# Designing a minibinder against a Sphingomonas LysR-type protein

The target is an HTH lysR-type domain-containing protein from Sphingomonas.

Target sequence: MDTERLRAFVALAEHGHFARAAHRLNITQPGLTKRIHALEAELGGALFDRQRQPAGVTPLGRLLLPQARRILSDIDALVDDARRAAAGEIGSLAIGFGL

Starting binder: PLRLSDLPATRRLDGRYERIRAPLPPGITAEQVFEVIASAREEARRRGATDFHARAVLPGSPEPIRVEEDLQ

All structures and effects on binding described here were computed, not measured in an experiment.

## Mutant 1

The binder mutations Leu24→Val/Pro59→Leu scored level with the starting design, which remained the reference. Val24 preserved the loop's backbone hydrogen bond to target Gly91 and its packing against Gly91, Ser92 and Leu93. Leu59 reached only target Glu89, whereas proline had also touched Ile90 and Gly91.

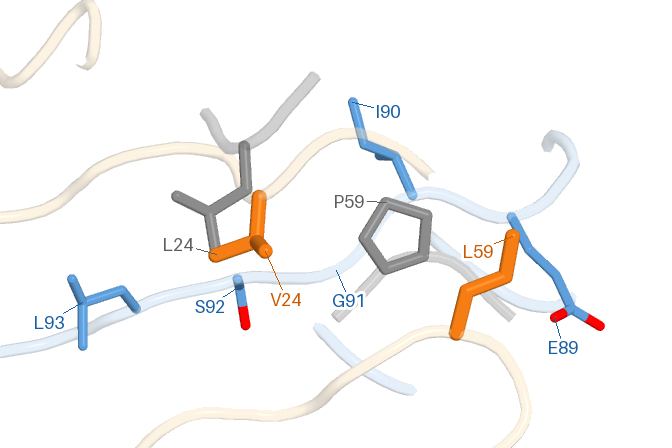
Leu24→Val/Pro59→Leu beside target Glu89 to Leu93, with old side chains gray, new ones orange and target residues blue. In every panel, a dashed line is a polar contact in that particular model; a bond that most other predictions lack is treated as absent in the text.

## Mutant 2

Glu18→Leu/Pro59→Phe made the modelled interaction much stronger and became the reference. Phe59 extended the loop's contacts to target Asp81, Arg84, Ala85 and Ser92, and added a backbone hydrogen bond to Ile90. Leu18, in the binder's second strand, lay against target Phe97 as glutamate had. A broad ring spanning helix and loop, and a nonpolar neighbour for Phe97, could both have helped.

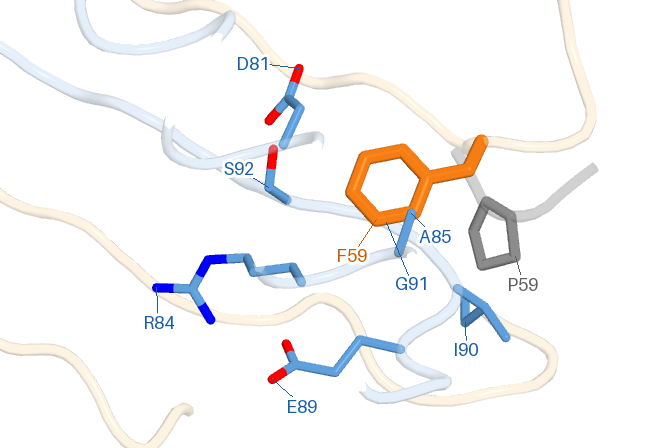
Pro59→Phe near target Asp81, Arg84, Ala85 and Glu89 to Ser92, with the old binder laid onto the new pose.

## Mutant 3

Leu7→Met/Leu18→Met scored below the reference. Loop position 7 only grazed target Leu93 with either side chain, and Met18 retained the contacts with target Phe97. Elsewhere, binder Leu24, Glu43 and Arg47 lost packing against target Leu93, Phe97 and Leu99, respectively, suggesting a looser overall fit.

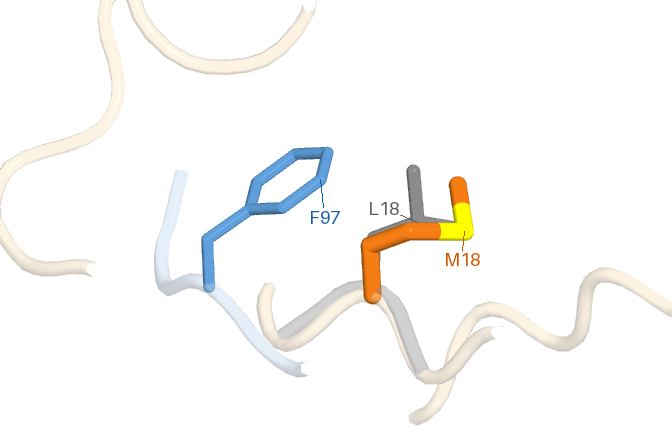
Leu18→Met next to target Phe97.

## Mutant 4

With Arg21→Lys/Phe59→Leu, the modelled interaction weakened. Leu59 touched only target Glu89 and Ile90, giving up the helix contacts and the backbone hydrogen bond. Position 21, in the second strand, made only glancing contacts before and after, so the missing ring seemed the likelier cause.

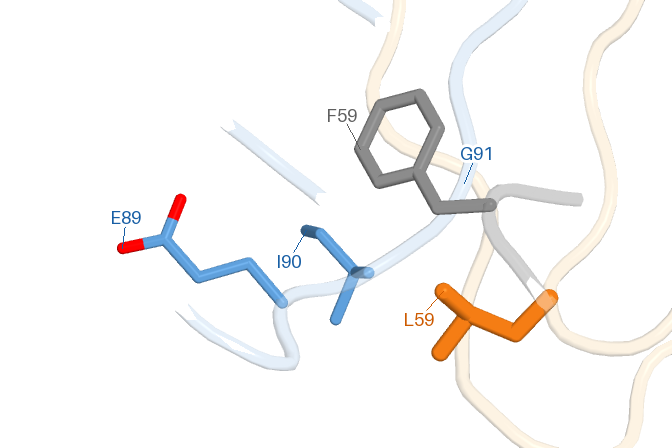
Phe59→Leu near target Glu89, Ile90 and Gly91, with the old binder superimposed on the new pose.

## Mutant 5

Arg55→Ala/Phe59→Ile also scored below the reference. Ala55, in the third strand, kept its backbone bond to target Ala94 but could not replace arginine's salt bridge to Asp81. Ile59 covered target Glu89 to Gly91 without reaching the helix. Either loss could have mattered.

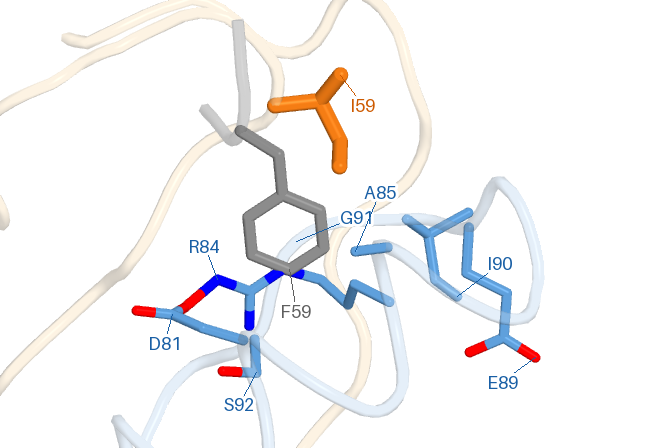
Phe59→Ile near target Asp81, Arg84, Ala85 and Glu89 to Ser92.

## Mutant 6

His53→Tyr/Arg55→Lys scored above the reference and replaced it. Lys55 formed a salt bridge with target Asp74 instead of Asp81. Tyr53 kept the third strand's backbone bond to target Gly96 but lost histidine's packing on Arg70. The new charge pairing may have suited the acidic helix face better, although neither mutation was tested alone.

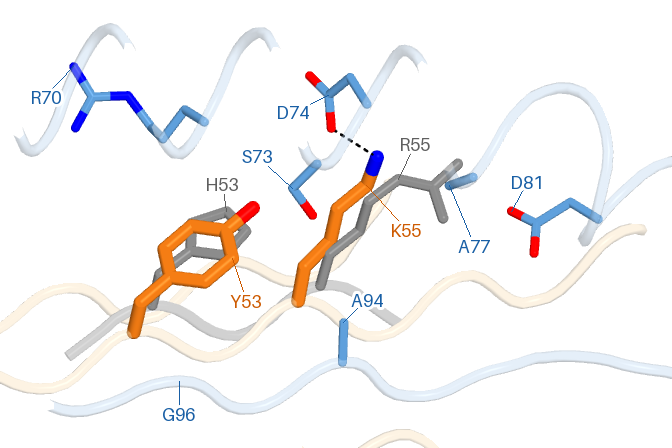
His53→Tyr/Arg55→Lys among target Arg70, Asp74, Asp81, Ala94 and Gly96.

## Mutant 7

Arg16→Lys/Glu43→Tyr left the modelled interaction essentially unchanged, and the reference stood. Lys16, in a loop, kept the backbone bond to target Leu99 but lost the one to Glu14. In the binder's helix, Tyr43 packed against target Phe97 as glutamate had, while binder Phe52 lost contact with that ring.

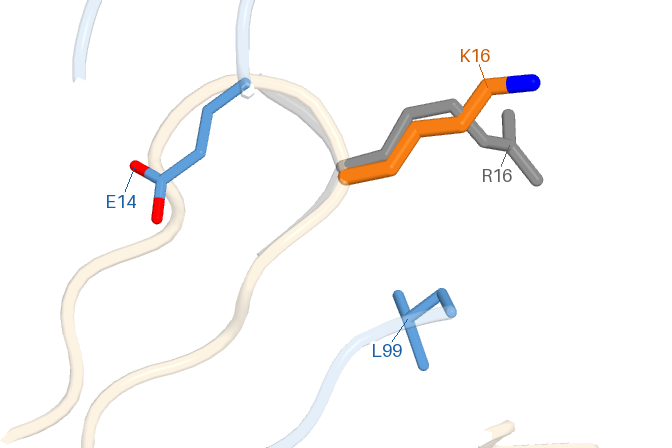
Arg16→Lys beside target Glu14 and Leu99.

## Mutant 8

Glu43→Met/Val57→Tyr scored far below the reference. Met43 still touched target Phe97, and Tyr57 kept the third strand's backbone bond to target Ser92. Binder Phe52 lost its Phe97 contact, but that had also happened in mutant 7 without penalty. The contacts did not explain so large a drop.

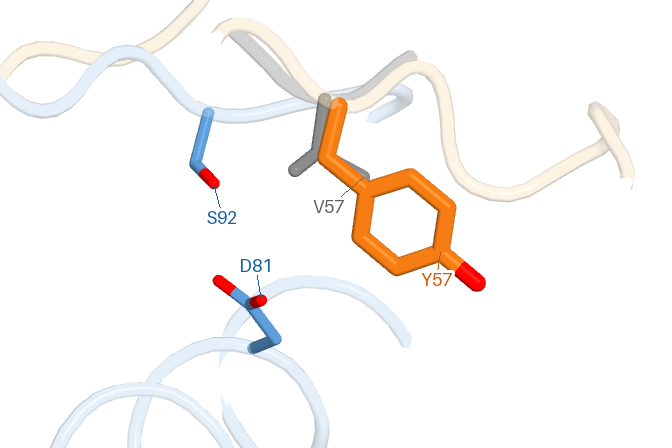
Val57→Tyr near target Asp81 and Ser92.

## Mutant 9

The modelled interaction became much weaker with Leu4→Gln/Ala40→Val. Loop residue Leu4 had brushed target Leu93, whereas glutamine made no lasting contact. Val40 still packed from the helix onto target Ile95, but binder Ile20 no longer did. The branched side chain may have crowded this nonpolar cluster.

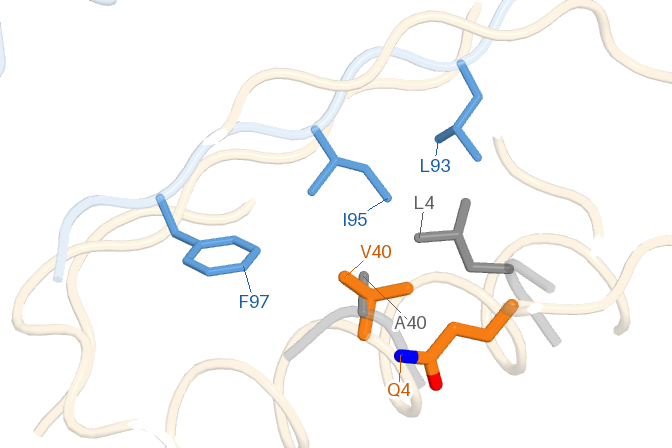
Leu4→Gln/Ala40→Val near target Leu93, Ile95 and Phe97.

## Mutant 10

Asp14→Gln/Ala40→Leu likewise scored far below the reference. In the first strand, Gln14 removed a like-charge pairing with target Glu14 but sacrificed the salt bridge to target Arg24. Leu40 touched target Ile95, and binder Ile20 again lost that contact. Both enlargements of Ala40 thus hinted at limited room, though each came with another mutation.

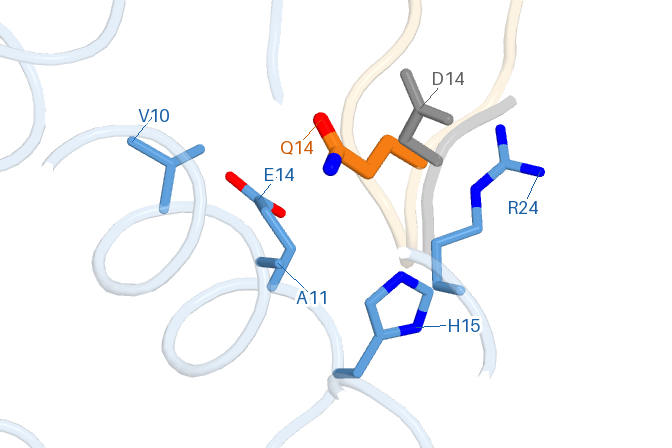
Asp14→Gln near target Glu14, His15 and Arg24.

## Mutant 11

Arg19→Leu/Glu43→Tyr weakened the modelled interaction. Arg19, in the second strand, had formed a salt bridge with target Glu14 despite lying near the positive Arg69. Leucine merely skimmed target Ile95 and Gly96. Tyr43 stayed on target Phe97 and had been tolerated in mutant 7, which pointed to position 19.

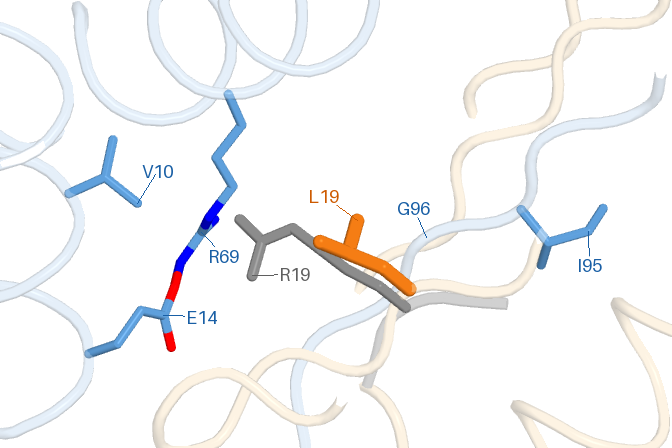
Arg19→Leu near target Glu14, Arg69, Ile95 and Gly96.

## Mutant 12

Leu24→Gln/Ala49→His scored far below the reference. The complex could not be placed reliably, so the new contacts were unknown. Leu24 had rested on target Gly91 and Ser92, and Ala49 on target Phe97. Polar replacements in these two loops may have disturbed both ends of the interface.

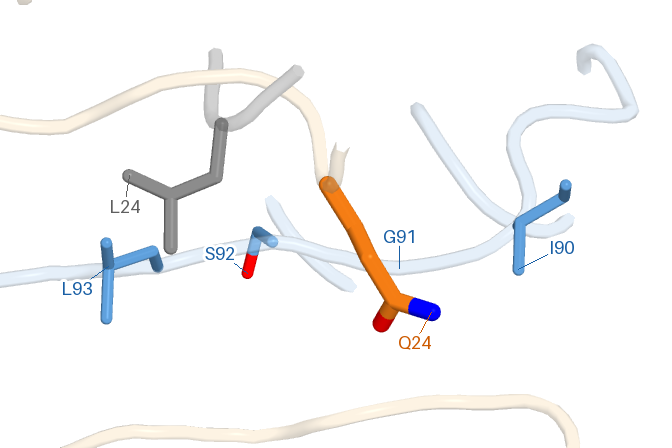
Leu24→Gln near target Ile90 to Leu93, in an uncertain pose.

## Mutant 13

Arg21→Val/Val57→Tyr greatly weakened the modelled interaction. In this reference, Arg21 formed salt bridges with target Asp80 and Asp81, which valine could not make. Tyr57 again held only its backbone bond to target Ser92. Its presence in two large drops suggested a poor fit, though the lost bridges could also have contributed.

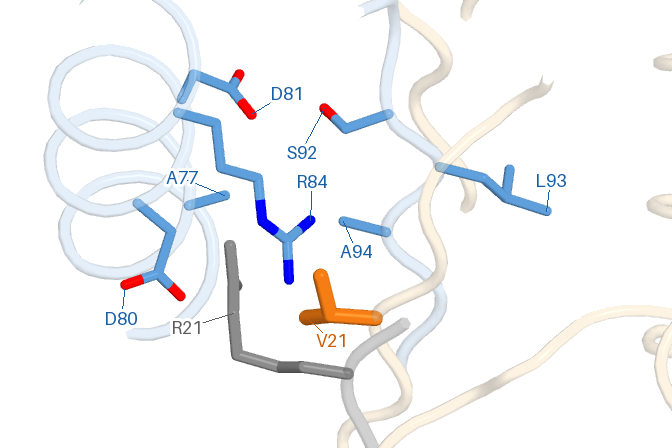
Arg21→Val near target Asp80, Asp81, Arg84 and Leu93.

## Mutant 14

Tyr17→Trp/Phe59→Tyr scored below the reference. Trp17, in the second strand, packed against the same target residues, Glu14, Arg69 and Gly96 to Gly98, but lost tyrosine's hydrogen bond to the Gly96 backbone. Binder Arg19 also lost its salt bridge. Tyr59 preserved the ring's contacts and added a hydrogen bond to target Asp81, so the visible losses centred on the region around position 17.

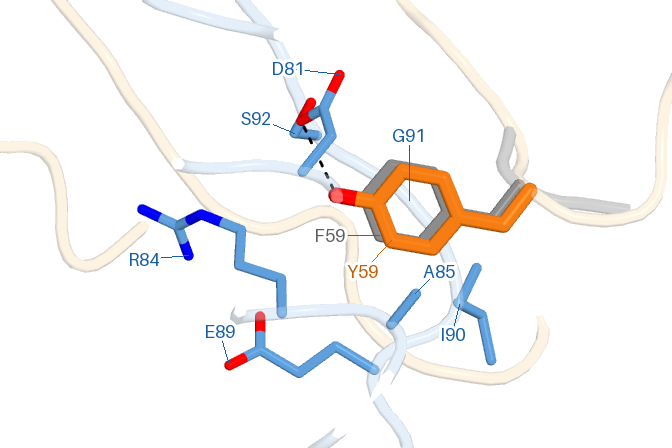
Phe59→Tyr near target Asp81, Arg84, Ala85 and Glu89 to Ser92.

## Mutant 15

Under Arg19→Leu/Phe59→Met, the modelled interaction was far weaker. Leu19 again forfeited the salt bridge to target Glu14, and Met59 touched only target Ile90. The drop exceeded that of mutant 11, consistent with an added cost for removing the aromatic ring.

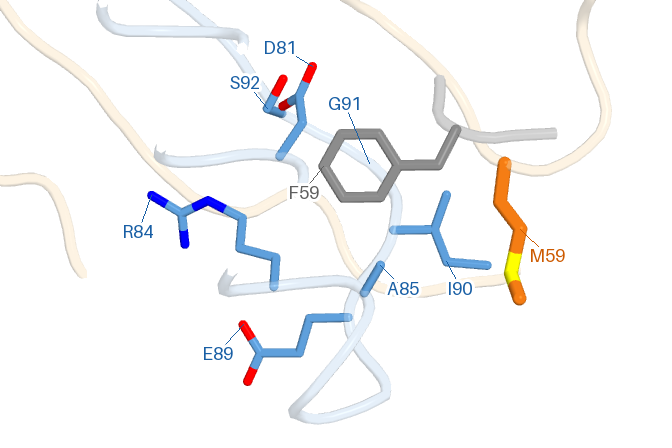
Phe59→Met near target Asp81, Arg84, Ala85 and Glu89 to Ser92.

## Mutant 16

Arg21→Lys/Phe52→Val fell far below the reference in score. Lys21 kept the salt bridge to target Asp80 but not to Asp81. In the third strand, Val52 reached target Phe97 but no longer Ile95, and binder Ile20 and Glu43 lost packing too. Shrinking Phe52 probably left a gap in the nonpolar cluster.

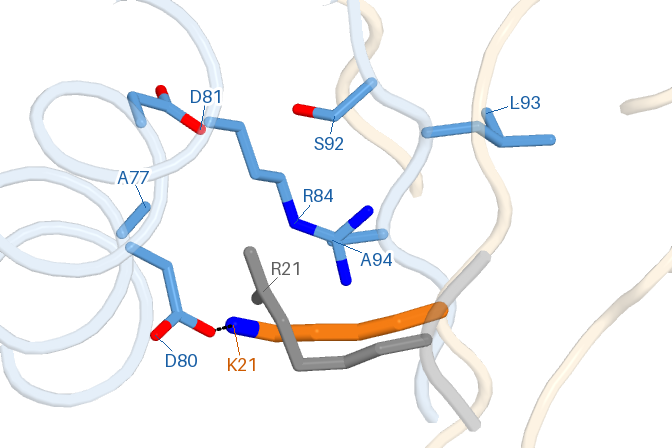
Arg21→Lys near target Asp80, Asp81 and Arg84.

## Mutant 17

Tyr17→His/Leu18→Val made the modelled interaction much weaker. His17 lost packing on target Glu14 and Gly96, and its hydrogen bond went to the backbone of Phe97 instead of Gly96. Binder Arg19 lost its salt bridge as well. Val18 kept its target Phe97 contacts and added Leu99, making the smaller ring at 17 the more apparent problem.

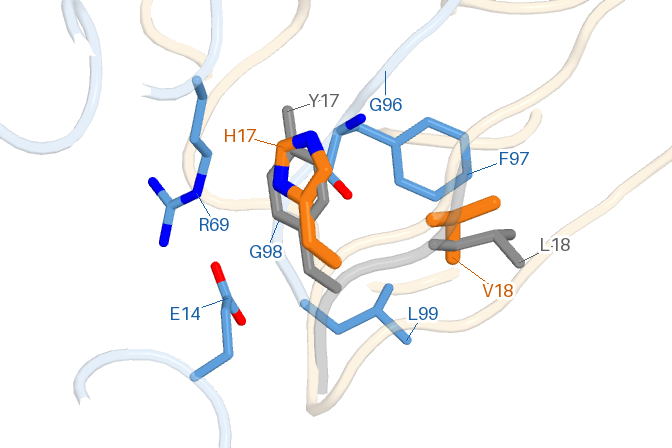
Tyr17→His/Leu18→Val near target Glu14, Arg69 and Gly96 to Leu99.

## Mutant 18

Arg16→Met/Arg19→Phe scored below the reference. Met16 gained packing on target Leu99, but Phe19 scarcely reached target Ile95 and could form no salt bridge with Glu14. Binder Asp51 also lost its bridge to target Arg69. Like leucine, phenylalanine seemed a poor match for these charged surroundings.

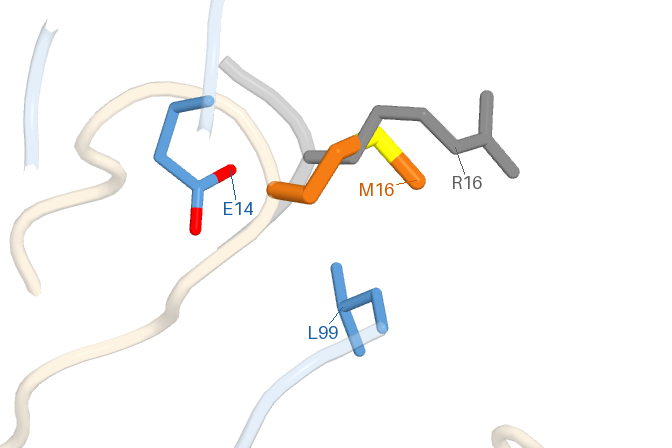
Arg16→Met beside target Glu14 and Leu99.

## Mutant 19

Pro23→Ala/Glu43→Tyr strengthened the modelled interaction and became the reference. Position 23, in the second strand, only brushed target Arg84, Glu89 and Gly91 before and after, and Tyr43 stayed against target Phe97. Binder Ala22 and Leu24 gained packing on target Leu93, while Ile20 lost Ile95 and Arg21 lost its Asp81 bridge. Because Tyr43 had brought no gain in earlier pairings, removing proline may have helped by letting the strand settle.

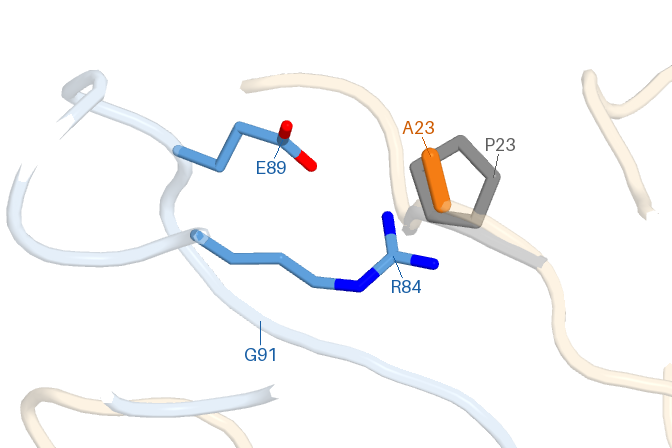
Pro23→Ala near target Arg84, Glu89 and Gly91.

## What the predictions favor

The best design was mutant 19, which carried Glu18→Leu/Pro23→Ala/Glu43→Tyr/His53→Tyr/Arg55→Lys/Pro59→Phe. It scored far above the start, with a confidently predicted interface.

Final binder: PLRLSDLPATRRLDGRYLRIRAALPPGITAEQVFEVIASAREYARRRGATDFYAKAVLFGSPEPIRVEEDLQ

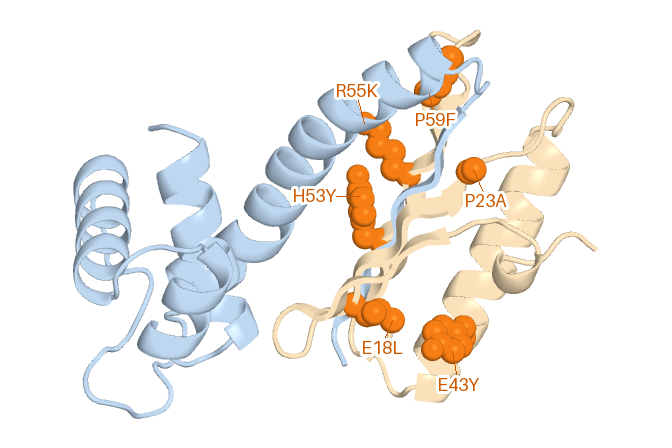
The final complex, with the target pale blue, the binder pale orange and side chains that differ from the start as orange spheres.

The predictions favored a binder whose second and third strands formed backbone hydrogen bonds along target Ser92 to Gly98, with nonpolar side chains covering Leu93, Ile95 and Phe97. Binder Leu18, Ala22, Leu24, Tyr43 and Phe52 supplied much of that cover, alongside the small Ala40 and Ala49.

Two aromatic binder residues flanked this core. Phe59 spanned the target's Asp81 to Ala85 helix segment and the adjoining loop, which no aliphatic replacement did. Tyr17 combined packing with a hydrogen bond to the target Gly96 backbone.

Around the edges, the models favored complementary charge: binder Arg19 opposite target Glu14, Lys55 opposite Asp74, Asp14 opposite Arg24 and Asp51 opposite Arg69. Binder Arg21 lay beside the target's acidic helix face, although its salt bridges came and went.

Since all mutations came in pairs, the individual lessons remain inferences. The predictions argued against enlarging binder Ala40, shrinking Phe52, replacing Tyr17, putting tyrosine at 57, making both 24 and 49 polar, trading Arg19 for a nonpolar residue, or removing the ring at 59.